# Fitting a nanobody to the PqqA binding protein

A protein surface that mixes an exposed strand edge, greasy side chains and scattered charges poses several problems at once. Backbone groups need hydrogen-bond partners, nonpolar patches need cover, and charges must be paired or left in water. The PqqA binding protein from Acetobacteraceae, possibly represented here by a single domain, presented such a surface to a 122-residue nanobody.

Target sequence: MTPLTEQDSPGFTRGYRLQHDKVRDQWLIQAPERALIADPIAAIVLQLLDGKRSVASIIDELCSRFDAPRETIAHDVMALLSGLIEKRVLRL

Starting nanobody: QVQLVESGGGVVQAGGSLRLSCAASGSKYKILIMAWYRQAPGNVRRLVAAIDVATGATNYEDSVRGRFTISRDNAENTVSLQMNSLKPEDTAIYYCNVIEETDNPFLRIESWGQGTQVTVSS

Every structure and outcome below came from prediction, and none from experiment. Numbering runs sequentially along each chain and follows no antibody scheme.

At the start, the nanobody's CDR3 loop lay along a target strand, making backbone hydrogen bonds to target Ala35, Ile37 and Asp39. Each variant was made from, and compared with, the parent sequence, meaning the leading design at that point.

## R108I

Binder Arg108 hydrogen-bonded through its backbone to target Ile37. With isoleucine installed, the nanobody was predicted to be a far inferior binder. No reliable binding arrangement emerged. Isoleucine can make the same backbone bond, so arginine's charge or shape may have mattered in a way the contacts did not reveal.

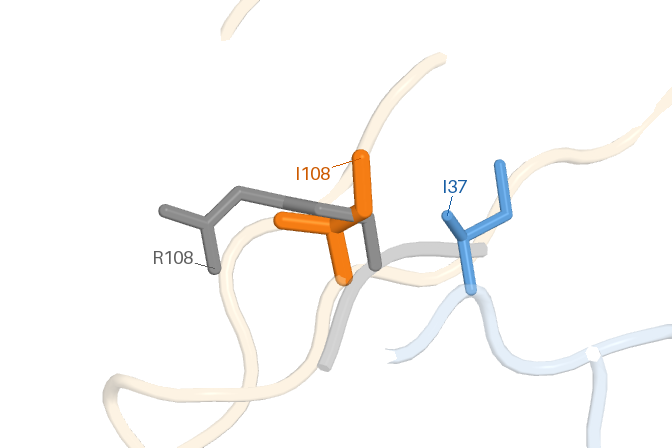
R108I beside target Ile37, with the old side chain gray, the new one orange and target residues blue. Each close-up shows one of several predicted models, with close polar atoms joined by dashes; the discussion ignores those that don't recur across predictions.

## L107F

Binder Leu107 rested against target Ala38 and Leu84. The predicted effect of phenylalanine was to weaken binding. The ring reached target Ile29, Leu36, Ala38, Leu46, Leu80 and Leu84, while binder Phe106 traded its packing against Asp39 for Ala42. The extra bulk may have pushed the loop out of position despite touching more of the target.

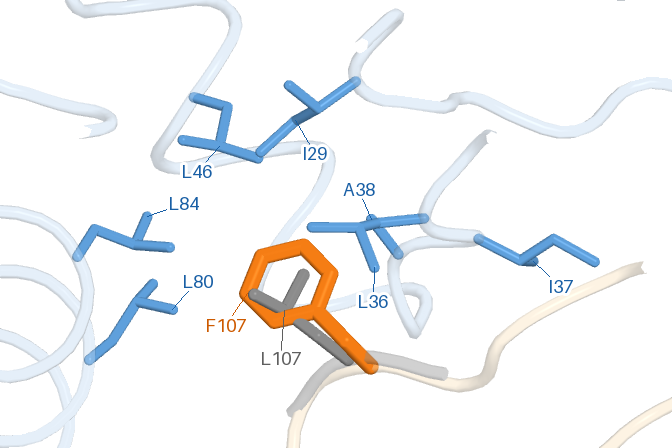
L107F among target Ile29, Leu36, Ala38, Leu46, Leu80 and Leu84.

## A54E

Binder Ala54, in CDR2, had no persistent contact with the target. For the A54E variant, the modelled interface bound about as well as before. Glutamate found no partner either and probably stayed in solvent. The parent sequence was kept.

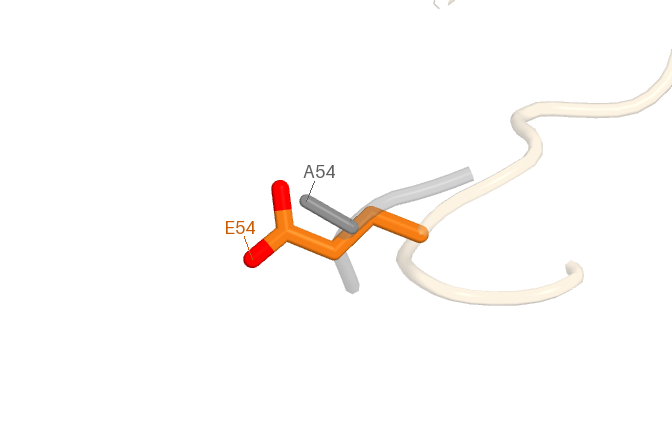
A54E, with no target residue near enough to draw.

## F106L and R108Y

Binder Phe106 made a backbone hydrogen bond to target Asp39 and lay against Asp39, Asp76 and Leu80, while Arg108 bonded to target Ile37. With both replaced, the nanobody was expected to be a much poorer binder. The complex could not be modelled with confidence. Losing Arg108 might have sufficed, as with R108I, so the leucine could not be judged separately.

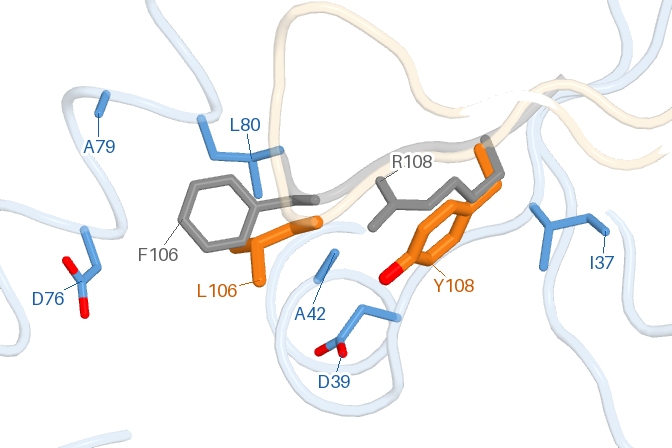
F106L and R108Y near target Ile37, Asp39, Asp76 and Leu80.

## T102S

Binder Thr102, in CDR3, made no lasting contact with the target. Serine, which lacks threonine's methyl group, strengthened the predicted binding. It made no lasting contact either, leaving the gain unexplained, although an unbranched residue might have let the loop settle more easily. T102S entered the parent sequence.

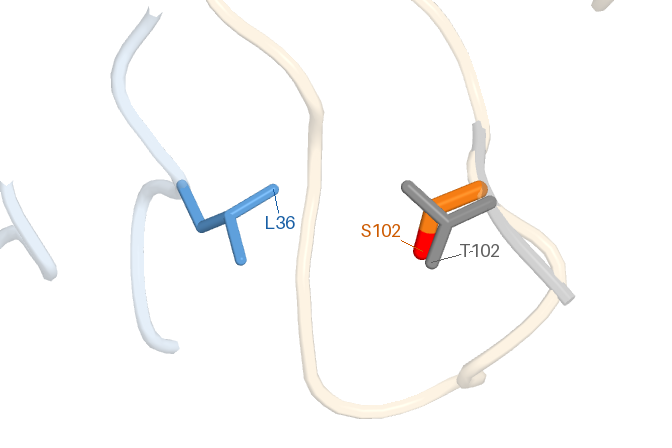
T102S near target Leu36.

## E110Q

Binder Glu110 formed a salt bridge with target Arg24, made a backbone hydrogen bond to Ala35 and leaned against Ile37. For the E110Q variant, the interface was computed to bind far worse. No dependable placement was found. Glutamine nearly preserves glutamate's shape but removes its charge, which suggested that the salt bridge anchored this end of the loop.

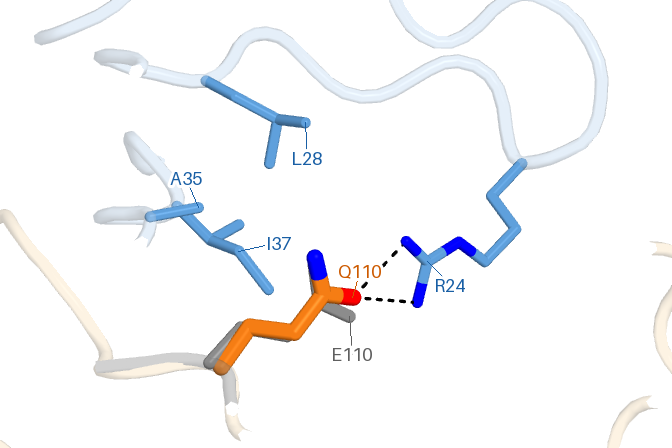
E110Q with target Arg24, Leu28, Ala35 and Ile37.

## D103T and R108Y

Binder Asp103 formed a salt bridge with target Lys87, and Arg108 held its backbone bond to target Ile37. With threonine and tyrosine installed, the predicted binder was far inferior. Its position on the target was uncertain. Because Arg108 was again replaced, the loss could not be assigned to the missing salt bridge.

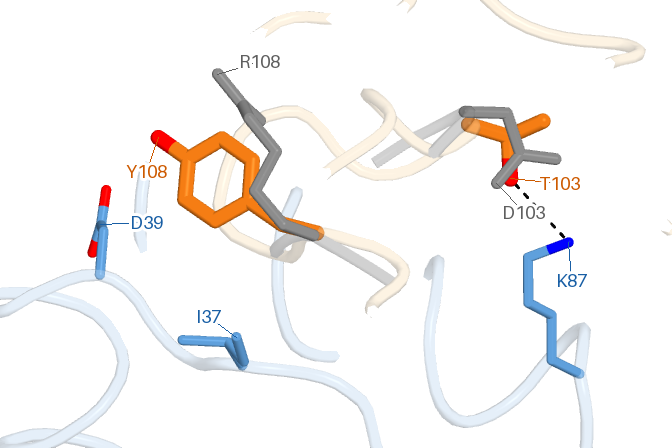
D103T and R108Y near target Ile37, Asp39 and Lys87.

## D52E

Binder Asp52, in CDR2, had no regular partner on the target. Lengthening it to glutamate left predicted binding essentially unchanged. The longer acid also made no stable contact, probably because this loop lay too far away. The replacement was not retained.

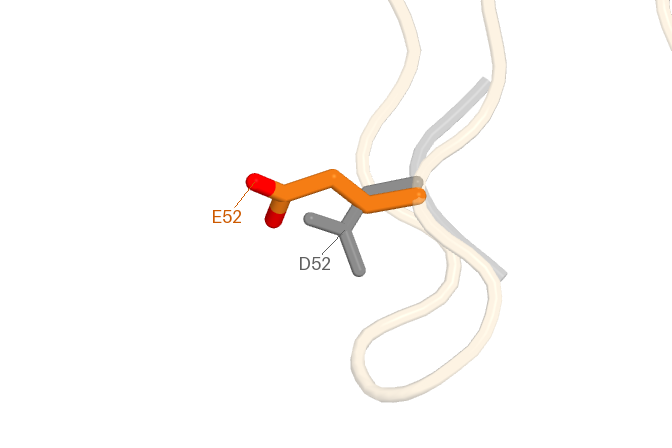
D52E, with no target residue within drawing range.

## N104W

Binder Asn104 only grazed target Leu80 and Leu84. For the N104W variant, the modelled interface bound worse. Tryptophan lay against target Leu36, Leu84 and Lys87, so the added contact did not account for the decline. A small polar residue may have suited the loop's turn better than a large ring.

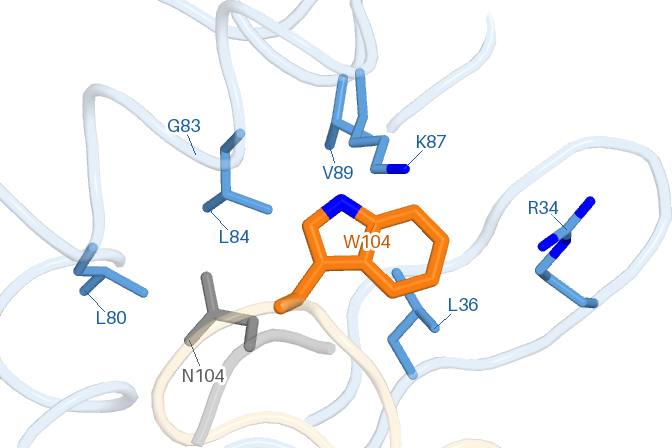
N104W near target Leu36, Leu80, Leu84 and Lys87.

## A54G and P105R

Neither binder Ala54 nor Pro105 engaged the target consistently. With glycine and arginine installed, the nanobody was predicted to be a superior binder. Arg105 formed a salt bridge with target Asp76, and binder Asn104 gained a hydrogen bond to the backbone of target Leu80. Gly54 remained out of contact. The charge pair was a plausible cause, but neither replacement was tested alone. Both joined the parent sequence.

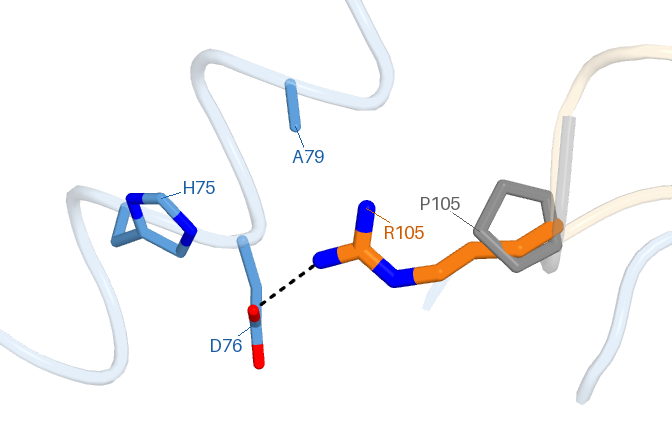
P105R facing target His75, Asp76 and Ala79.

## D103N and R108S

Binder Asp103 paired with target Lys87, and Arg108 bonded to target Ile37. Together, the replacements sharply weakened predicted binding. Asn103 offered Lys87 a hydrogen bond in place of the salt bridge, and Ser108 preserved the backbone bond. That bond was apparently insufficient, consistent with a role for the arginine side chain, although the two effects were not separated.

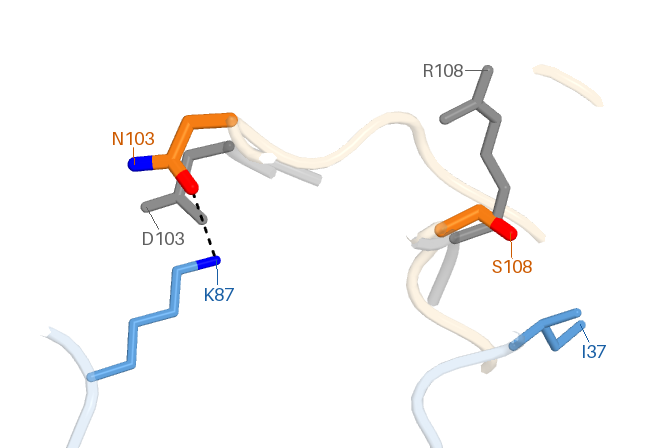
D103N and R108S with target Ile37 and Lys87.

## E110M

Binder Glu110 still linked target Arg24, Ala35 and Ile37. For the methionine variant, the interface was expected to bind much worse. Met110 kept the backbone bond and touched Ala35 and Ile37, but the salt bridge vanished. Binder Ile99 reached target Ile37, while Phe106 lost target Ala79. Nonpolar contact seemed a poor substitute for the negative charge.

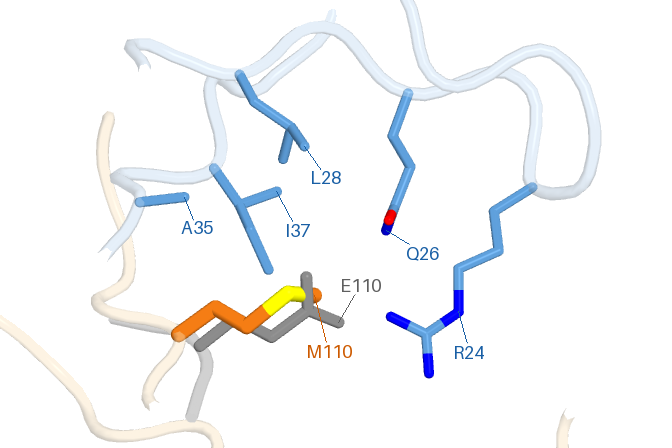
E110M with target Arg24, Leu28, Ala35 and Ile37.

## D103W and I109S

Binder Asp103 paired with target Lys87, and Ile109 rested on target Arg34. With tryptophan and serine installed, the nanobody was a roughly equivalent binder in the prediction. Trp103 covered target Gly83, Leu84 and Lys87, while Ser109 merely brushed Arg34, Ala35 and Leu36. Binder Leu107 shifted from target Leu84 to Leu36. The Lys87 salt bridge thus appeared dispensable here, perhaps because the ring compensated. Neither replacement was carried forward.

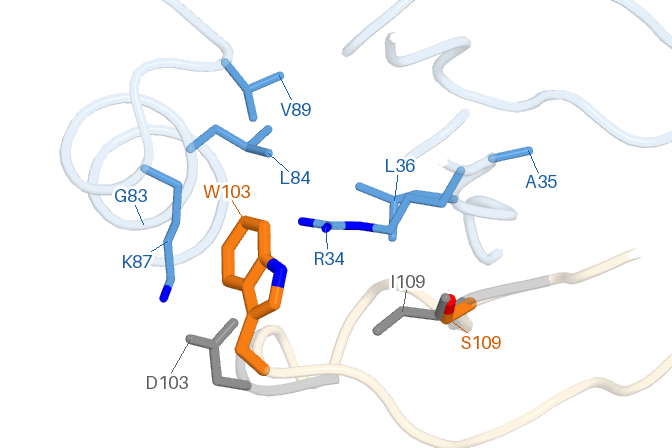
D103W and I109S near target Arg34, Leu36, Gly83, Leu84 and Lys87.

## E110D

Binder Glu110 held its salt bridge to target Arg24 alongside its contacts with Ala35 and Ile37. Shortening it to aspartate strengthened predicted binding. Asp110 kept those interactions and added packing against target Leu28 and Ala35. Binder Ile99 reached target Ile37 and Leu107 reached target Ile29, although hydrogen bonds from binder Tyr37 to target Arg24 and from Asn104 to target Leu80 disappeared. The shorter acid may have seated the loop more snugly while preserving the charge. E110D entered the parent sequence.

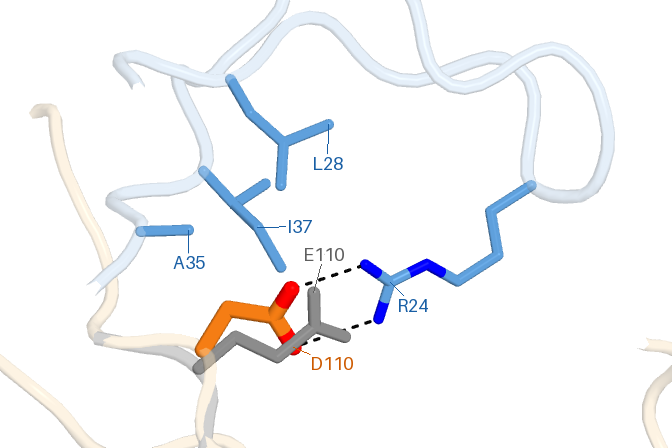
E110D with target Arg24, Leu28, Ala35 and Ile37.

## F106Y

Binder Phe106 bonded through its backbone to target Asp39 and lay against Asp39, Asp76, Ala79 and Leu80. For the F106Y variant, the computed interface bound much as before. Tyrosine kept the backbone bond and hydrogen-bonded to Asp76, but its packing narrowed to Asp76 and Leu80. Gain and loss may have cancelled, and phenylalanine stayed.

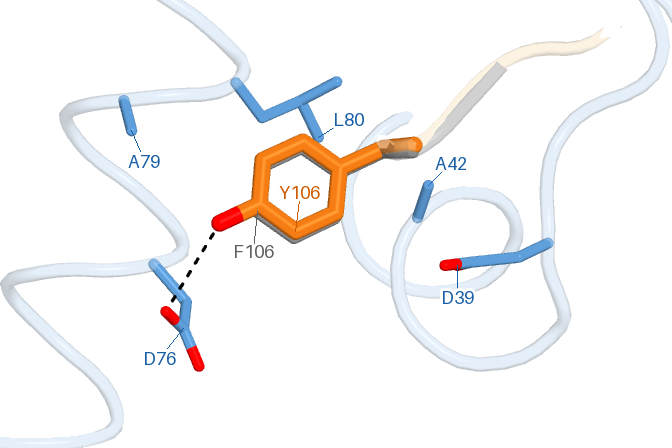
F106Y among target Asp39, Asp76, Ala79 and Leu80.

## F106K and R108E

Binder Phe106 spanned target Asp39 and the helix bearing Leu80, and Arg108 bonded to target Ile37. With lysine and glutamate installed, the nanobody was predicted to be far inferior. Both backbone bonds survived, but Lys106 rested only against target Asp39 and Ala42. Binder Arg105 lost its salt bridge to Asp76, and Asp110 lost contact with target Leu28. Removing the ring, reversing the charge at position 108, or both could have been responsible.

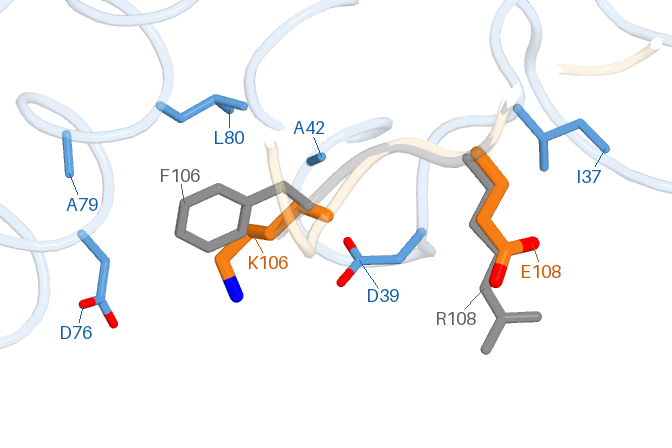
F106K and R108E near target Ile37, Asp39, Ala42, Asp76 and Leu80.

## L107W

Binder Leu107 now sat against target Ile29 and Ala38. Tryptophan weakened the modelled binding. Its ring lay against target Leu36, Leu80, Leu84 and Lys87 instead, while binder Phe106 exchanged target Asp76 for Ala42 and Asp110 lost target Leu28. As with phenylalanine, a larger side chain seemed to disturb its neighbors.

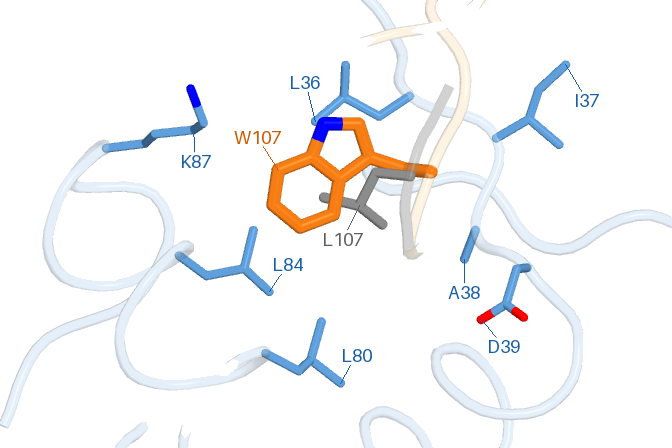
L107W near target Leu36, Ala38, Leu80, Leu84 and Lys87.

## D103Q and N104M

Binder Asp103 paired with target Lys87, and Asn104 skimmed target Gly83, Leu80 and Leu84. For this variant, the interface was predicted to bind worse. Gln103 scarcely reached Lys87, while Met104 lay against target Leu36 and Lys87. Binder Phe106 lost target Ala79, and Asp110 lost target Leu28. The result echoed N104W, but the broken salt bridge could also have contributed.

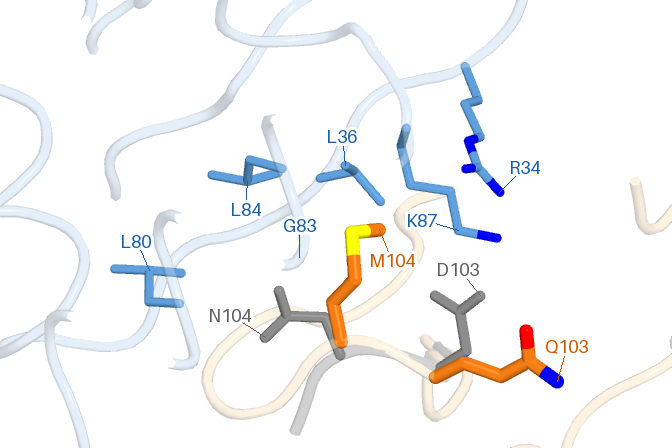
D103Q and N104M near target Leu36, Leu80, Leu84 and Lys87.

## What this target wants from a binder

The best design carried A54G, T102S, P105R and E110D. Its interface was modelled with confidence, and it was predicted to bind far better than the starting nanobody.

Final nanobody: QVQLVESGGGVVQAGGSLRLSCAASGSKYKILIMAWYRQAPGNVRRLVAAIDVGTGATNYEDSVRGRFTISRDNAENTVSLQMNSLKPEDTAIYYCNVIEESDNRFLRIDSWGQGTQVTVSS

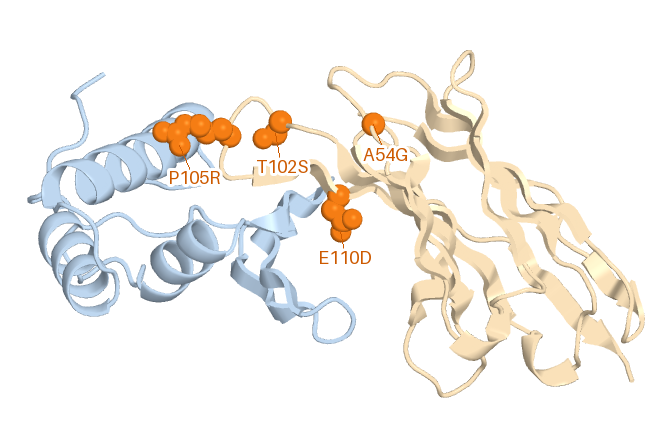
The final complex, with the target pale blue, the binder pale orange and side chains that differ from the start as orange spheres.

The predictions favored a CDR3 whose backbone at positions 106, 108 and 110 paired with target Asp39, Ile37 and Ala35. Binder position 110 needed an acid facing target Arg24, preferably aspartate. Arginine was favored at 108, since every variant lacking it fared far worse, though its contacts did not explain why. Position 106 accepted phenylalanine or tyrosine against target Asp76 and Leu80, and 107 preferred leucine near target Ile29 and Ala38.

Around that core, the predictions favored serine at 102 and, with Gly54 alongside, arginine at 105 opposite target Asp76. The pairing of binder Asp103 with target Lys87 appeared more negotiable, and the CDR2 replacements tested alone made little difference. The changes to avoid were neutralizing position 110, replacing Arg108, and adding bulk at 104 or 107, where touching more of the target came with weaker predicted binding.